User: The target is methylated-DNA--protein-cysteine methyltransferase from the Terrabacteria group.

Target sequence: MNHITQFHCPLGTLFAIAEQDGIARLDFLDNPLDEDGLRALANRQGLTDEITLERNALLEELGRQLGRYFQGKRRQFDLPLLLRGTTFQREVWDALLTIPYGTTISYGQLATKVGRSSAESSRAVANANARNPIAILVPCHRVIGADGSLTGYAGGLWRKQALLTLEGVGLPFLF

Starting minibinder: SDFDFEEDYPEKFIRILRKVEAESEEMLARVRRLLRRARKEGRDNGESMAEIKKLEKQEEELEENLRNTRKMLRKLRRQ

Modelled complex:
């Protein structure tokens, strides 16, 4: 059973997918969707036919933790995550989970954390970072260019900048 | 359960997004100055043309960033 919902937040709309055992997706939407739109979005995720728009206990807890995060009252999440991908992708996403709130690392530093240190490895970790299925909870927004450039973010660079600003990263960012 | 966030919640994000807006405006002005300089210095140099293309991409990204930031600021102020 896949539970699908939307959350309103001060940076727009988030959609989330949870199964019984964990959070599988969290991503930004440009605009909120009606029920038909949300079901269509779920079908594009390659989910099975069993989709419900009722929040399960994990989605209810996700909403509470996100609310406190956006208030600046929560710095760490405590939720089970279902990170599905290649072995390399999962290694990168696991390394992202070690980046503390209010800090950043470079793509090169991320590559080093996963045991890779070449220029090609920096591009590969950037690609895996961009494919992060669970925004915010897996903190891909905390990875920036060595020169301070934001480089990219699936939810848009303005959201990446806003998330970093919320977390107390106060340096001007390059684009 | 708390379905309503604190009333100062939109005010906090208005302040955050105003900072994002201000930083983006300053960087856009800088990119535009660099573009004017690069274009004035000539187009006979391949490195100069590569720099111009890079700066034009940065300008486009900053303009989109500002549009999105301002759109969200307007939404938050209506609440």
């Amino acid at each position: 059973m896949n539970h699908i919902t939307q959350f309103h937040c001060p940076l727009g709309t988030l959609f989330a997918i949870a199964e019984q055992d964990g959070i599988a997706r969290l991503d930004f939407l440009d605009n909120p969707l009606d029920e038909d739109g949300l079901r269509a979005l779920a079908n594009r995720q390659g989910l099975t036919d069993e989709i419900t728009l009722e929040r399960n206990a994990l989605l209810e807890e996700l909403g509470r933790q996100l609310g406190r995060y956006f208030q600046g009252k929560r710095r760490q999440f405590d939720l089970p995550l279902l990170l599905r991908g290649t072995t390399f992708q999962r290694e990168v996403w696991d390394a992202l989970l070690t980046i503390p709130y209010g800090t950043t690392i470079s793509y090169g530093q991320l590559a080093t954390k996963v045991g890779r240190s070449s220029a090609e490895s920096s591009r590969a970790v950037a690609n895996a970072n961009a494919r992060n299925p669970i925004a915010i909870l897996v903190p891909c927004h905390r990875v920036i260019g060595a020169d301070g450039s934001l480089t990219g973010y699936a939810g848009g660079l303005w959201r990446k900048q806003a998330l970093l600003t919320l977390e107390g990263v106060g340096l001007p960012f390059l684009f | 359960s708390d379905f309503d966030f604190e009333e100062d919640y939109p005010e906090k994000f208005i302040r955050i997004l105003r900072k994002v807006e201000a930083e983006s405006e300053e960087m856009l002005a800088r990119v535009r100055r660099l573009l004017r300089r690069a274009r004035k210095e000539g187009r006979d140099n391949g490195e100069s043309m590569a720099e111009i293309k890079k700066l034009e991409k940065q300008e486009e990204e900053l303009e989109e960033n500002l549009r999105n930031t301002r759109k969200m600021l307007r939404k938050l102020r209506r609440q």

Expert: All structures and binding effects here are computed predictions, not experimental measurements.

User: What do F13T, I16F, M27W and L76V do to the binder?

Expert: Together they are predicted to be deleterious. In the binder's first helix, Phe13 rests against the target's Pro10, Leu11, Phe70 and Leu166, whereas the smaller threonine reaches only Pro10. Phe16 adds Pro10 and Leu11 but loses Thr165, Trp27 trades Leu174 and Phe175 for Leu171 and Pro172, and Val76 has no lasting contact. Poorer filling of the hydrophobic patch at position 13 may contribute, but no substitution is isolated.

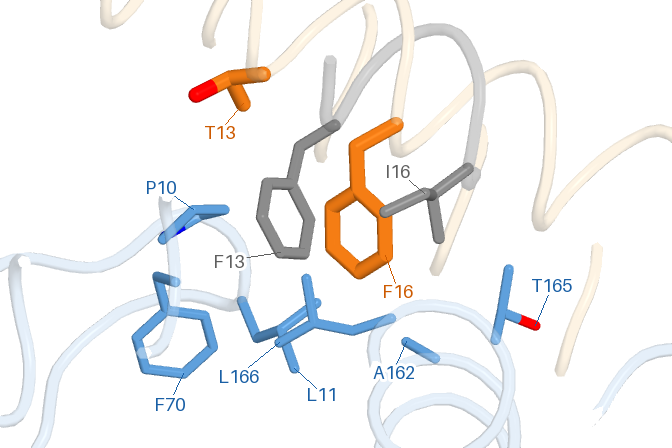
I16F and F13T near target Pro10, Leu11 and Leu166, with old side chains gray, new ones orange and target residues blue. Here and below, any dashes link polar atoms that lie close in one sampled model; the text follows the consensus of the predictions, so the two can differ.

User: And N65K, in the second helix?

Expert: It is expected to be a far weaker binder. Asn65 lies against the target's Leu157 and Trp158 and hydrogen-bonds to Gln161 and the Trp158 backbone. The lysine variant cannot be placed reliably, so its contacts are unknown; a long, charged side chain may suit this largely hydrophobic spot poorly.

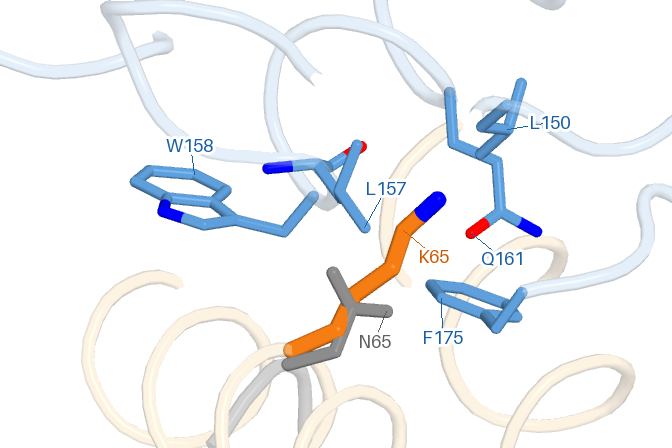
N65K laid onto the earlier design's pose, beside target Leu157, Trp158 and Gln161.

User: What about N65V?

Expert: It scores far below the template, which is still the starting design. Valine keeps the contacts with the target's Leu157 and Trp158 but cannot form either hydrogen bond. It may offer too little nonpolar surface in exchange, though that is an inference.

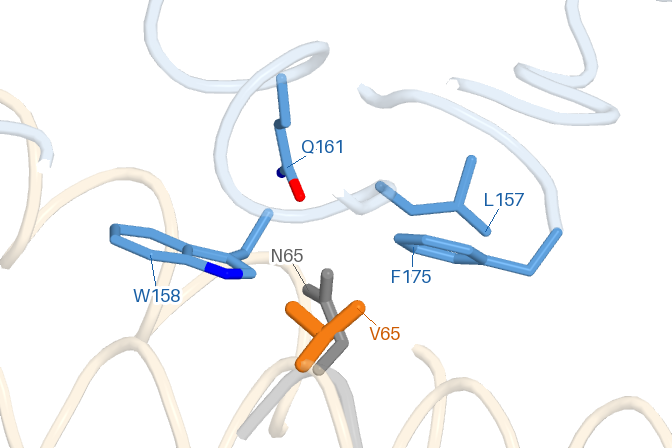
N65V with target Leu157, Trp158 and Gln161.

User: How do F5Y, Y9Q, E61A and L76E fare?

Expert: The set is predicted to diminish binding sharply. In the binder's N-terminal loop, Tyr9 covers the target's Pro10, Phe70 and Gln71, and glutamine keeps none of them. Position 5 moves from Gly67 to Pro10 and Gln71, while second-helix positions 61 and 76 have little contact before or after. Losing the Tyr9 ring is one possible cause.

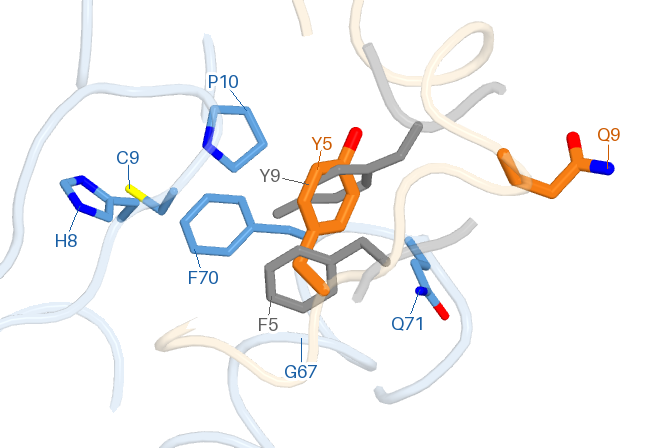
F5Y and Y9Q near target Pro10, Gly67, Phe70 and Gln71.

User: Next come F3N, Y9M, I16M and S24Y.

Expert: These are predicted to be very harmful, and the variant has no dependable binding position. In the template, Phe3 and Ser24 only graze the target, while Tyr9 covers Pro10, Phe70 and Gln71, and Ile16 meets Ala162, Thr165 and Leu166. Flexible methionines might hold those surfaces less well, but there are no new contacts to check.

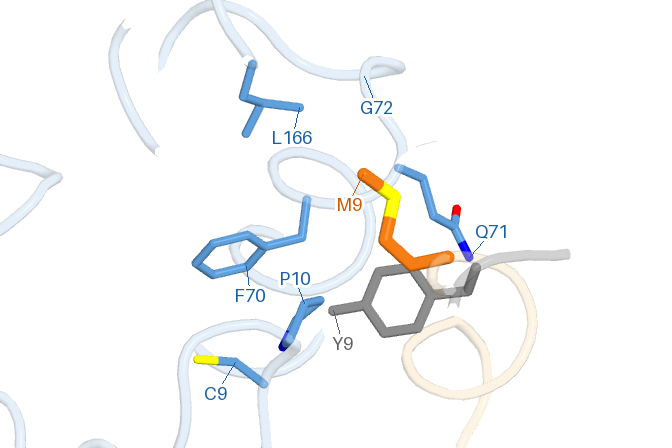
Y9M with target Pro10, Phe70 and Gln71.

User: What happens with D8I, F13W, L17F and N65I?

Expert: This variant is predicted to boost binding and becomes the template. In the loop, Ile8 reaches the target's Pro10 and Gln71, which Asp8 does not, while Tyr9 loses its contacts. Trp13 keeps the hydrophobic partners of Phe13 and adds a hydrogen bond to the Phe70 backbone, something its ring NH allows. Phe17 adds Leu11 to its contact with Trp158.

Ile65, like valine, meets Leu157 and Trp158 without hydrogen bonds, so those bonds are dispensable here. Fuller hydrophobic coverage may explain the gain, but the credit belongs to the group.

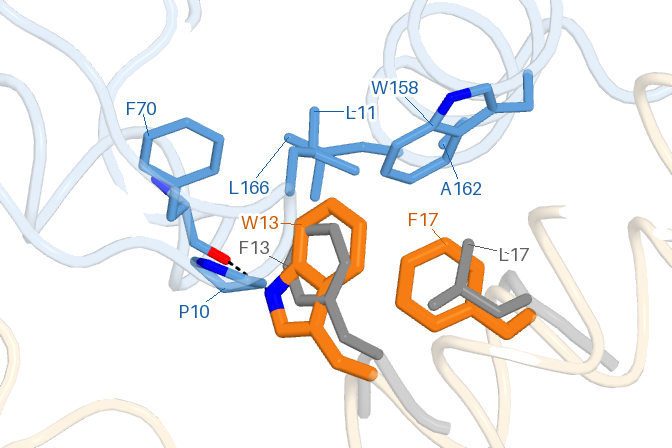
F13W and L17F with target Pro10, Leu11, Phe70 and Trp158.

User: On that template, what about F3S, D4Q, F5I and R30E?

Expert: They are predicted to be neutral, so the template stays. Ile5 holds the target's Phe7, Cys9, Leu66 and Phe70, giving up only Gly63 and Gly67, which suggests an aliphatic side chain can serve here. Ser3 loses the target's His8, Gln4 merely brushes the surface, and Glu30 drops a faint contact with Phe175.

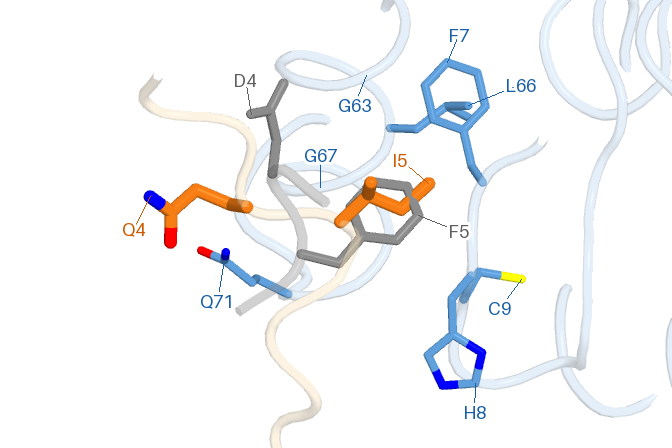
F5I and D4Q near target Phe7, Cys9, Leu66 and Gly67.

User: And E23Q, in the first helix?

Expert: It scores level with the template. Glu23 only skims the target, whereas glutamine hydrogen-bonds to Gln161 and leans on Leu171. These extra contacts bring no clear predicted gain, and it is not kept.

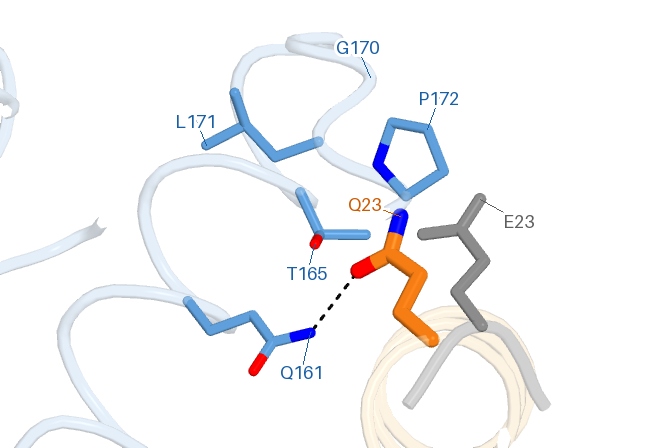
E23Q with target Gln161 and Leu171.

User: What does I8M do?

Expert: It is predicted to be harmless, with no gain either. Methionine loses the hold of Ile8 on the target's Pro10 and Gln71. The binder's Tyr9 regains Gln71 and its Glu23 bonds to the Leu171 backbone, which may compensate.

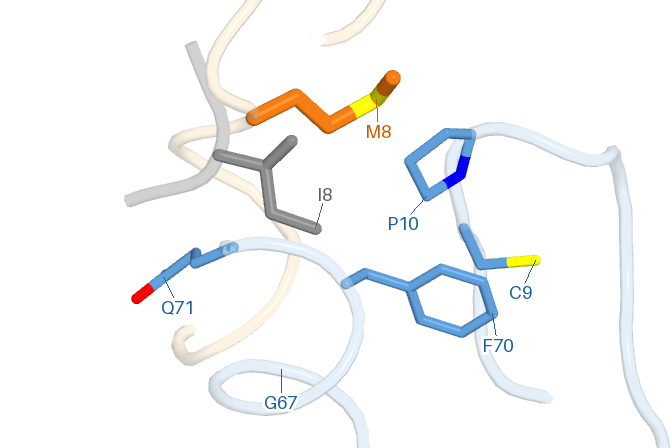
I8M near target Pro10 and Gln71.

User: How about M27V?

Expert: Predicted binding is essentially unchanged, so Met27 stays. Valine keeps this first-helix position against the target's Phe175 and adds Phe173. Either nonpolar side chain seems to suit these rings.

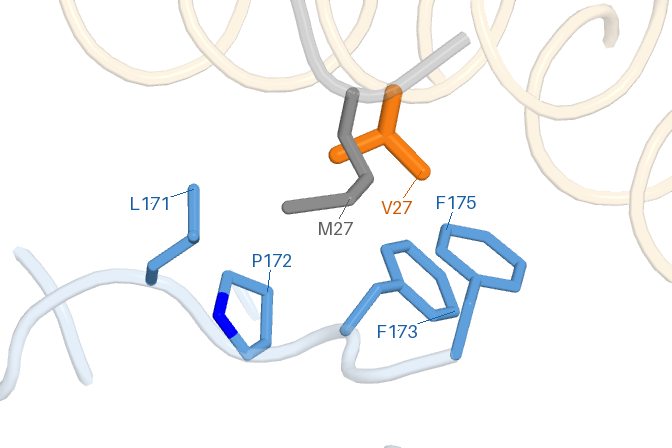
M27V with target Phe173 and Phe175.

User: What comes of D4R, I65M, T69Q and M72L?

Expert: The variant is expected to be a much weaker binder. In the second helix, Met65 keeps the target's Leu157 and Trp158 and adds Gln161, Leu72 adds Leu11 to Trp158, and Gln69 grazes Gln161 instead of Trp158. Position 4 stays out of contact. Elsewhere, the binder's Phe5, Lys19 and Glu61 lose Phe70, Thr165 and Leu157, respectively. The binder may sit less well overall, but the contacts single out no cause.

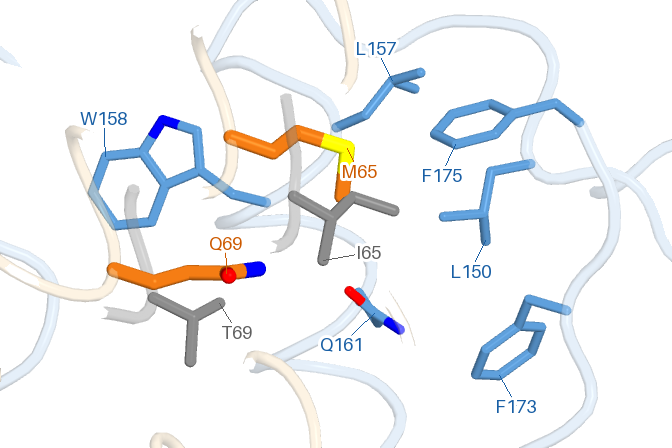
I65M and T69Q near target Leu157, Trp158 and Gln161.

User: And F3I by itself?

Expert: It is predicted to be neutral and is not carried forward. Phe3 rests on the target's His8, while isoleucine just brushes His8 and Arg55. That loop contact appears to matter little.

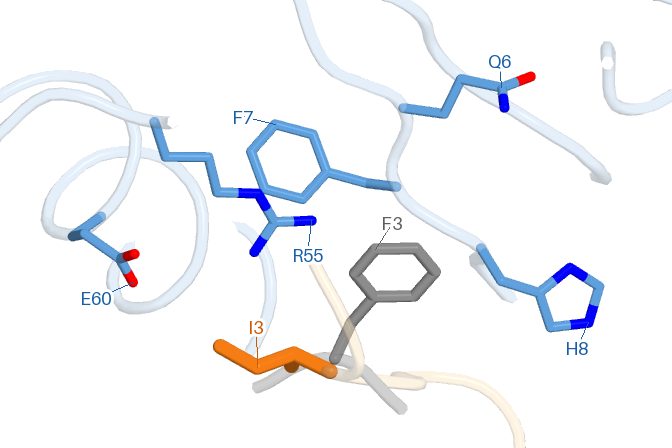
F3I near target His8 and Arg55.

User: What about V31A, in the first helix?

Expert: It is predicted to be beneficial and becomes the template. Val31 has no persistent target contact, but alanine nestles against Phe175. The binder's Met27 also gains Leu171 and Phe173, and Glu23 bonds to the Leu171 backbone, while Phe3 lets go of His8. The smaller side chain may leave room for the target's hydrophobic C-terminal tail to settle against the helix.

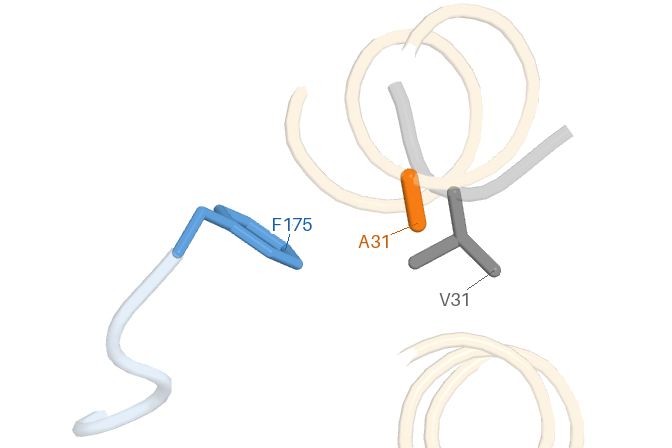
V31A with target Phe175.

User: How do F3Q, E6N, K54N and Q58M compare with that?

Expert: They score about the same, so the template holds. In the second helix, Met58 keeps the target's Phe173 and Phe175 and adds Asp147, but loses the hydrogen bond from Gln58 to the Leu174 backbone. Positions 3, 6 and 54 make at most glancing contacts before or after, and the binder's Ile8 loses Gln71.

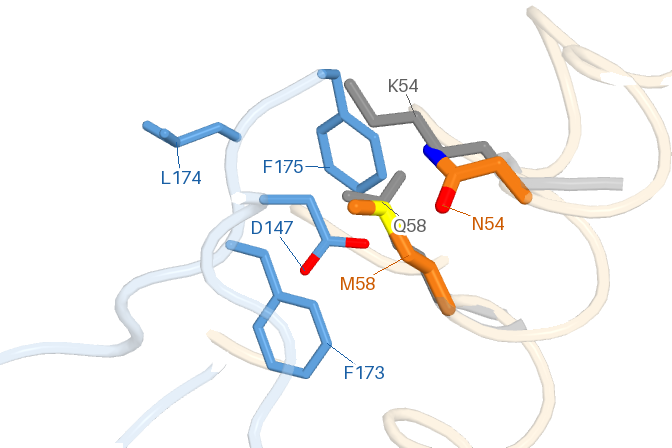
Q58M and K54N near target Asp147, Phe173, Leu174 and Phe175.

User: And Q58A alone?

Expert: It is predicted to be harmless, without improving on the template. Alanine still touches the target's Phe173 and Phe175, so the bond to Leu174 looks dispensable. A new bond from the binder's Arg30 to the Phe175 backbone may help offset it.

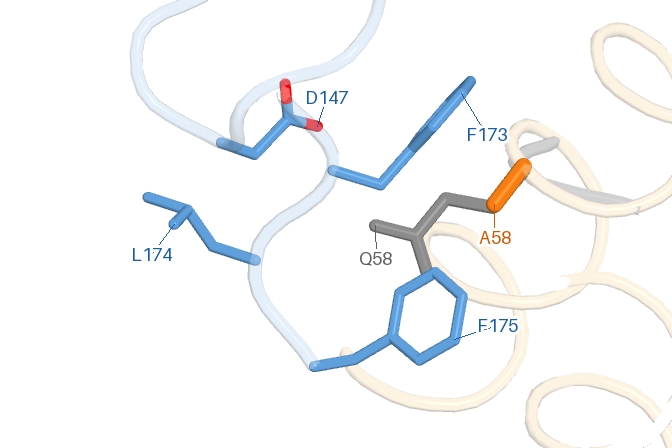
Q58A with target Phe173, Leu174 and Phe175.

User: What does R30E do on its own?

Expert: The charge reversal is predicted to be neutral, and Arg30 stays. Both side chains lie against the target's Phe175, probably through their nonpolar stems, so the sign of the charge seems unimportant.

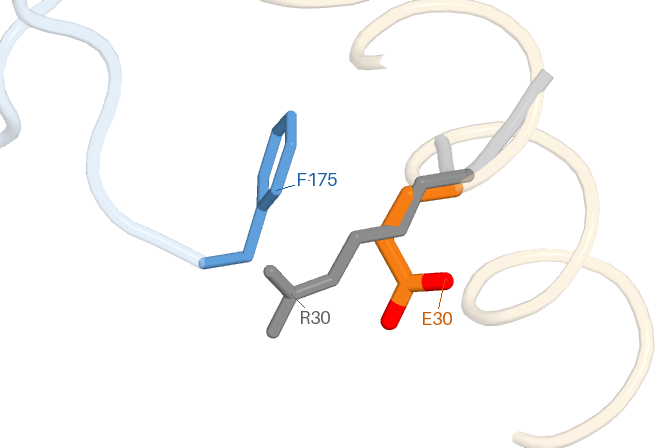
R30E with target Phe175.

User: How about R78A?

Expert: It scores on a par with the template and is not adopted. At this far end of the second helix, neither arginine nor alanine engages the target.

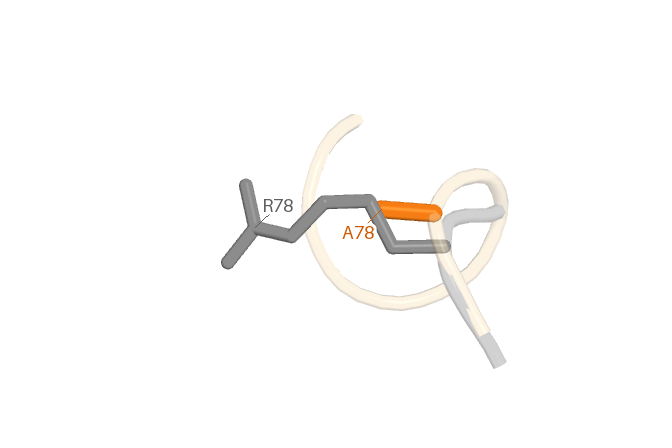
R78A, with no target residue close enough to be drawn.

User: What happens with F5L, I8G, W13F and E61A?

Expert: They are predicted to diminish binding. Leu5 keeps the target's Phe7, Cys9 and Leu66 but loses His8, Gly67 and Phe70. Gly8 gives up Pro10, Phe70 and Gln71, and Phe13 retains the packing of Trp13 without its bond to Phe70. Ala61 only grazes Leu157, whereas Glu61 meets Ser149, Leu157 and Phe173 and bonds to the backbones of Leu150 and Thr151. Any of these losses could contribute.

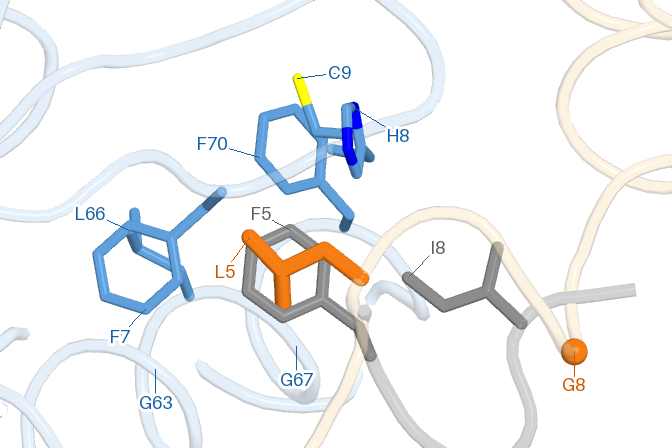
F5L and I8G near target Phe7, Cys9, Leu66 and Phe70.

User: Which design is best overall, and what does this target want?

Expert: The best carries D8I, F13W, L17F, V31A and N65I. It is expected to be a stronger binder than the start, and its interface is modelled with confidence.

Final sequence: SDFDFEEIYPEKWIRIFRKVEAESEEMLARARRLLRRARKEGRDNGESMAEIKKLEKQEEELEEILRNTRKMLRKLRRQ

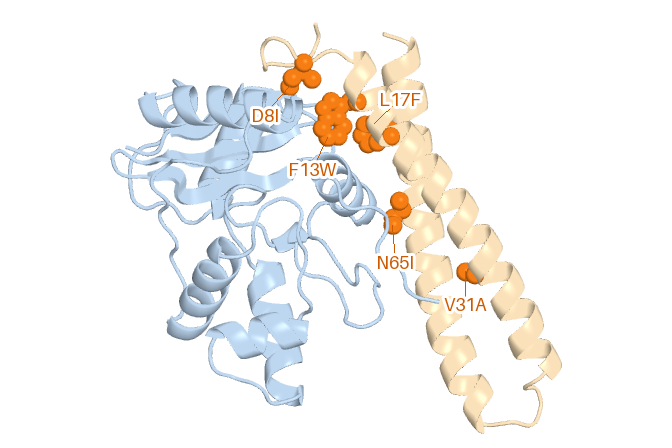
The whole final complex, with the target pale blue, the binder pale orange and side chains that differ from the start as orange spheres.

The predictions favor hydrophobic coverage of the target's Pro10, Leu11, Phe70, Trp158 and Leu166. The binder supplies phenylalanine or isoleucine at 5, isoleucine at 16, and the jointly introduced Ile8, Trp13 and Phe17, with Ile65 beside Leu157. Against the target's Phe173 and Phe175, they favor a nonpolar residue at 27 and a small one at 31. Glu61 offers hydrogen bonds to the backbone of the target's Leu150 and Thr151, though its own contribution is not isolated.

Binder positions 3, 23, 30, 58 and 78 tolerate the substitutions made singly there. The predictions argue against lysine or valine at 65 and, less certainly because the evidence comes from combined substitutions, against shrinking position 13 or stripping positions 5, 8 and 61 of their contacts together.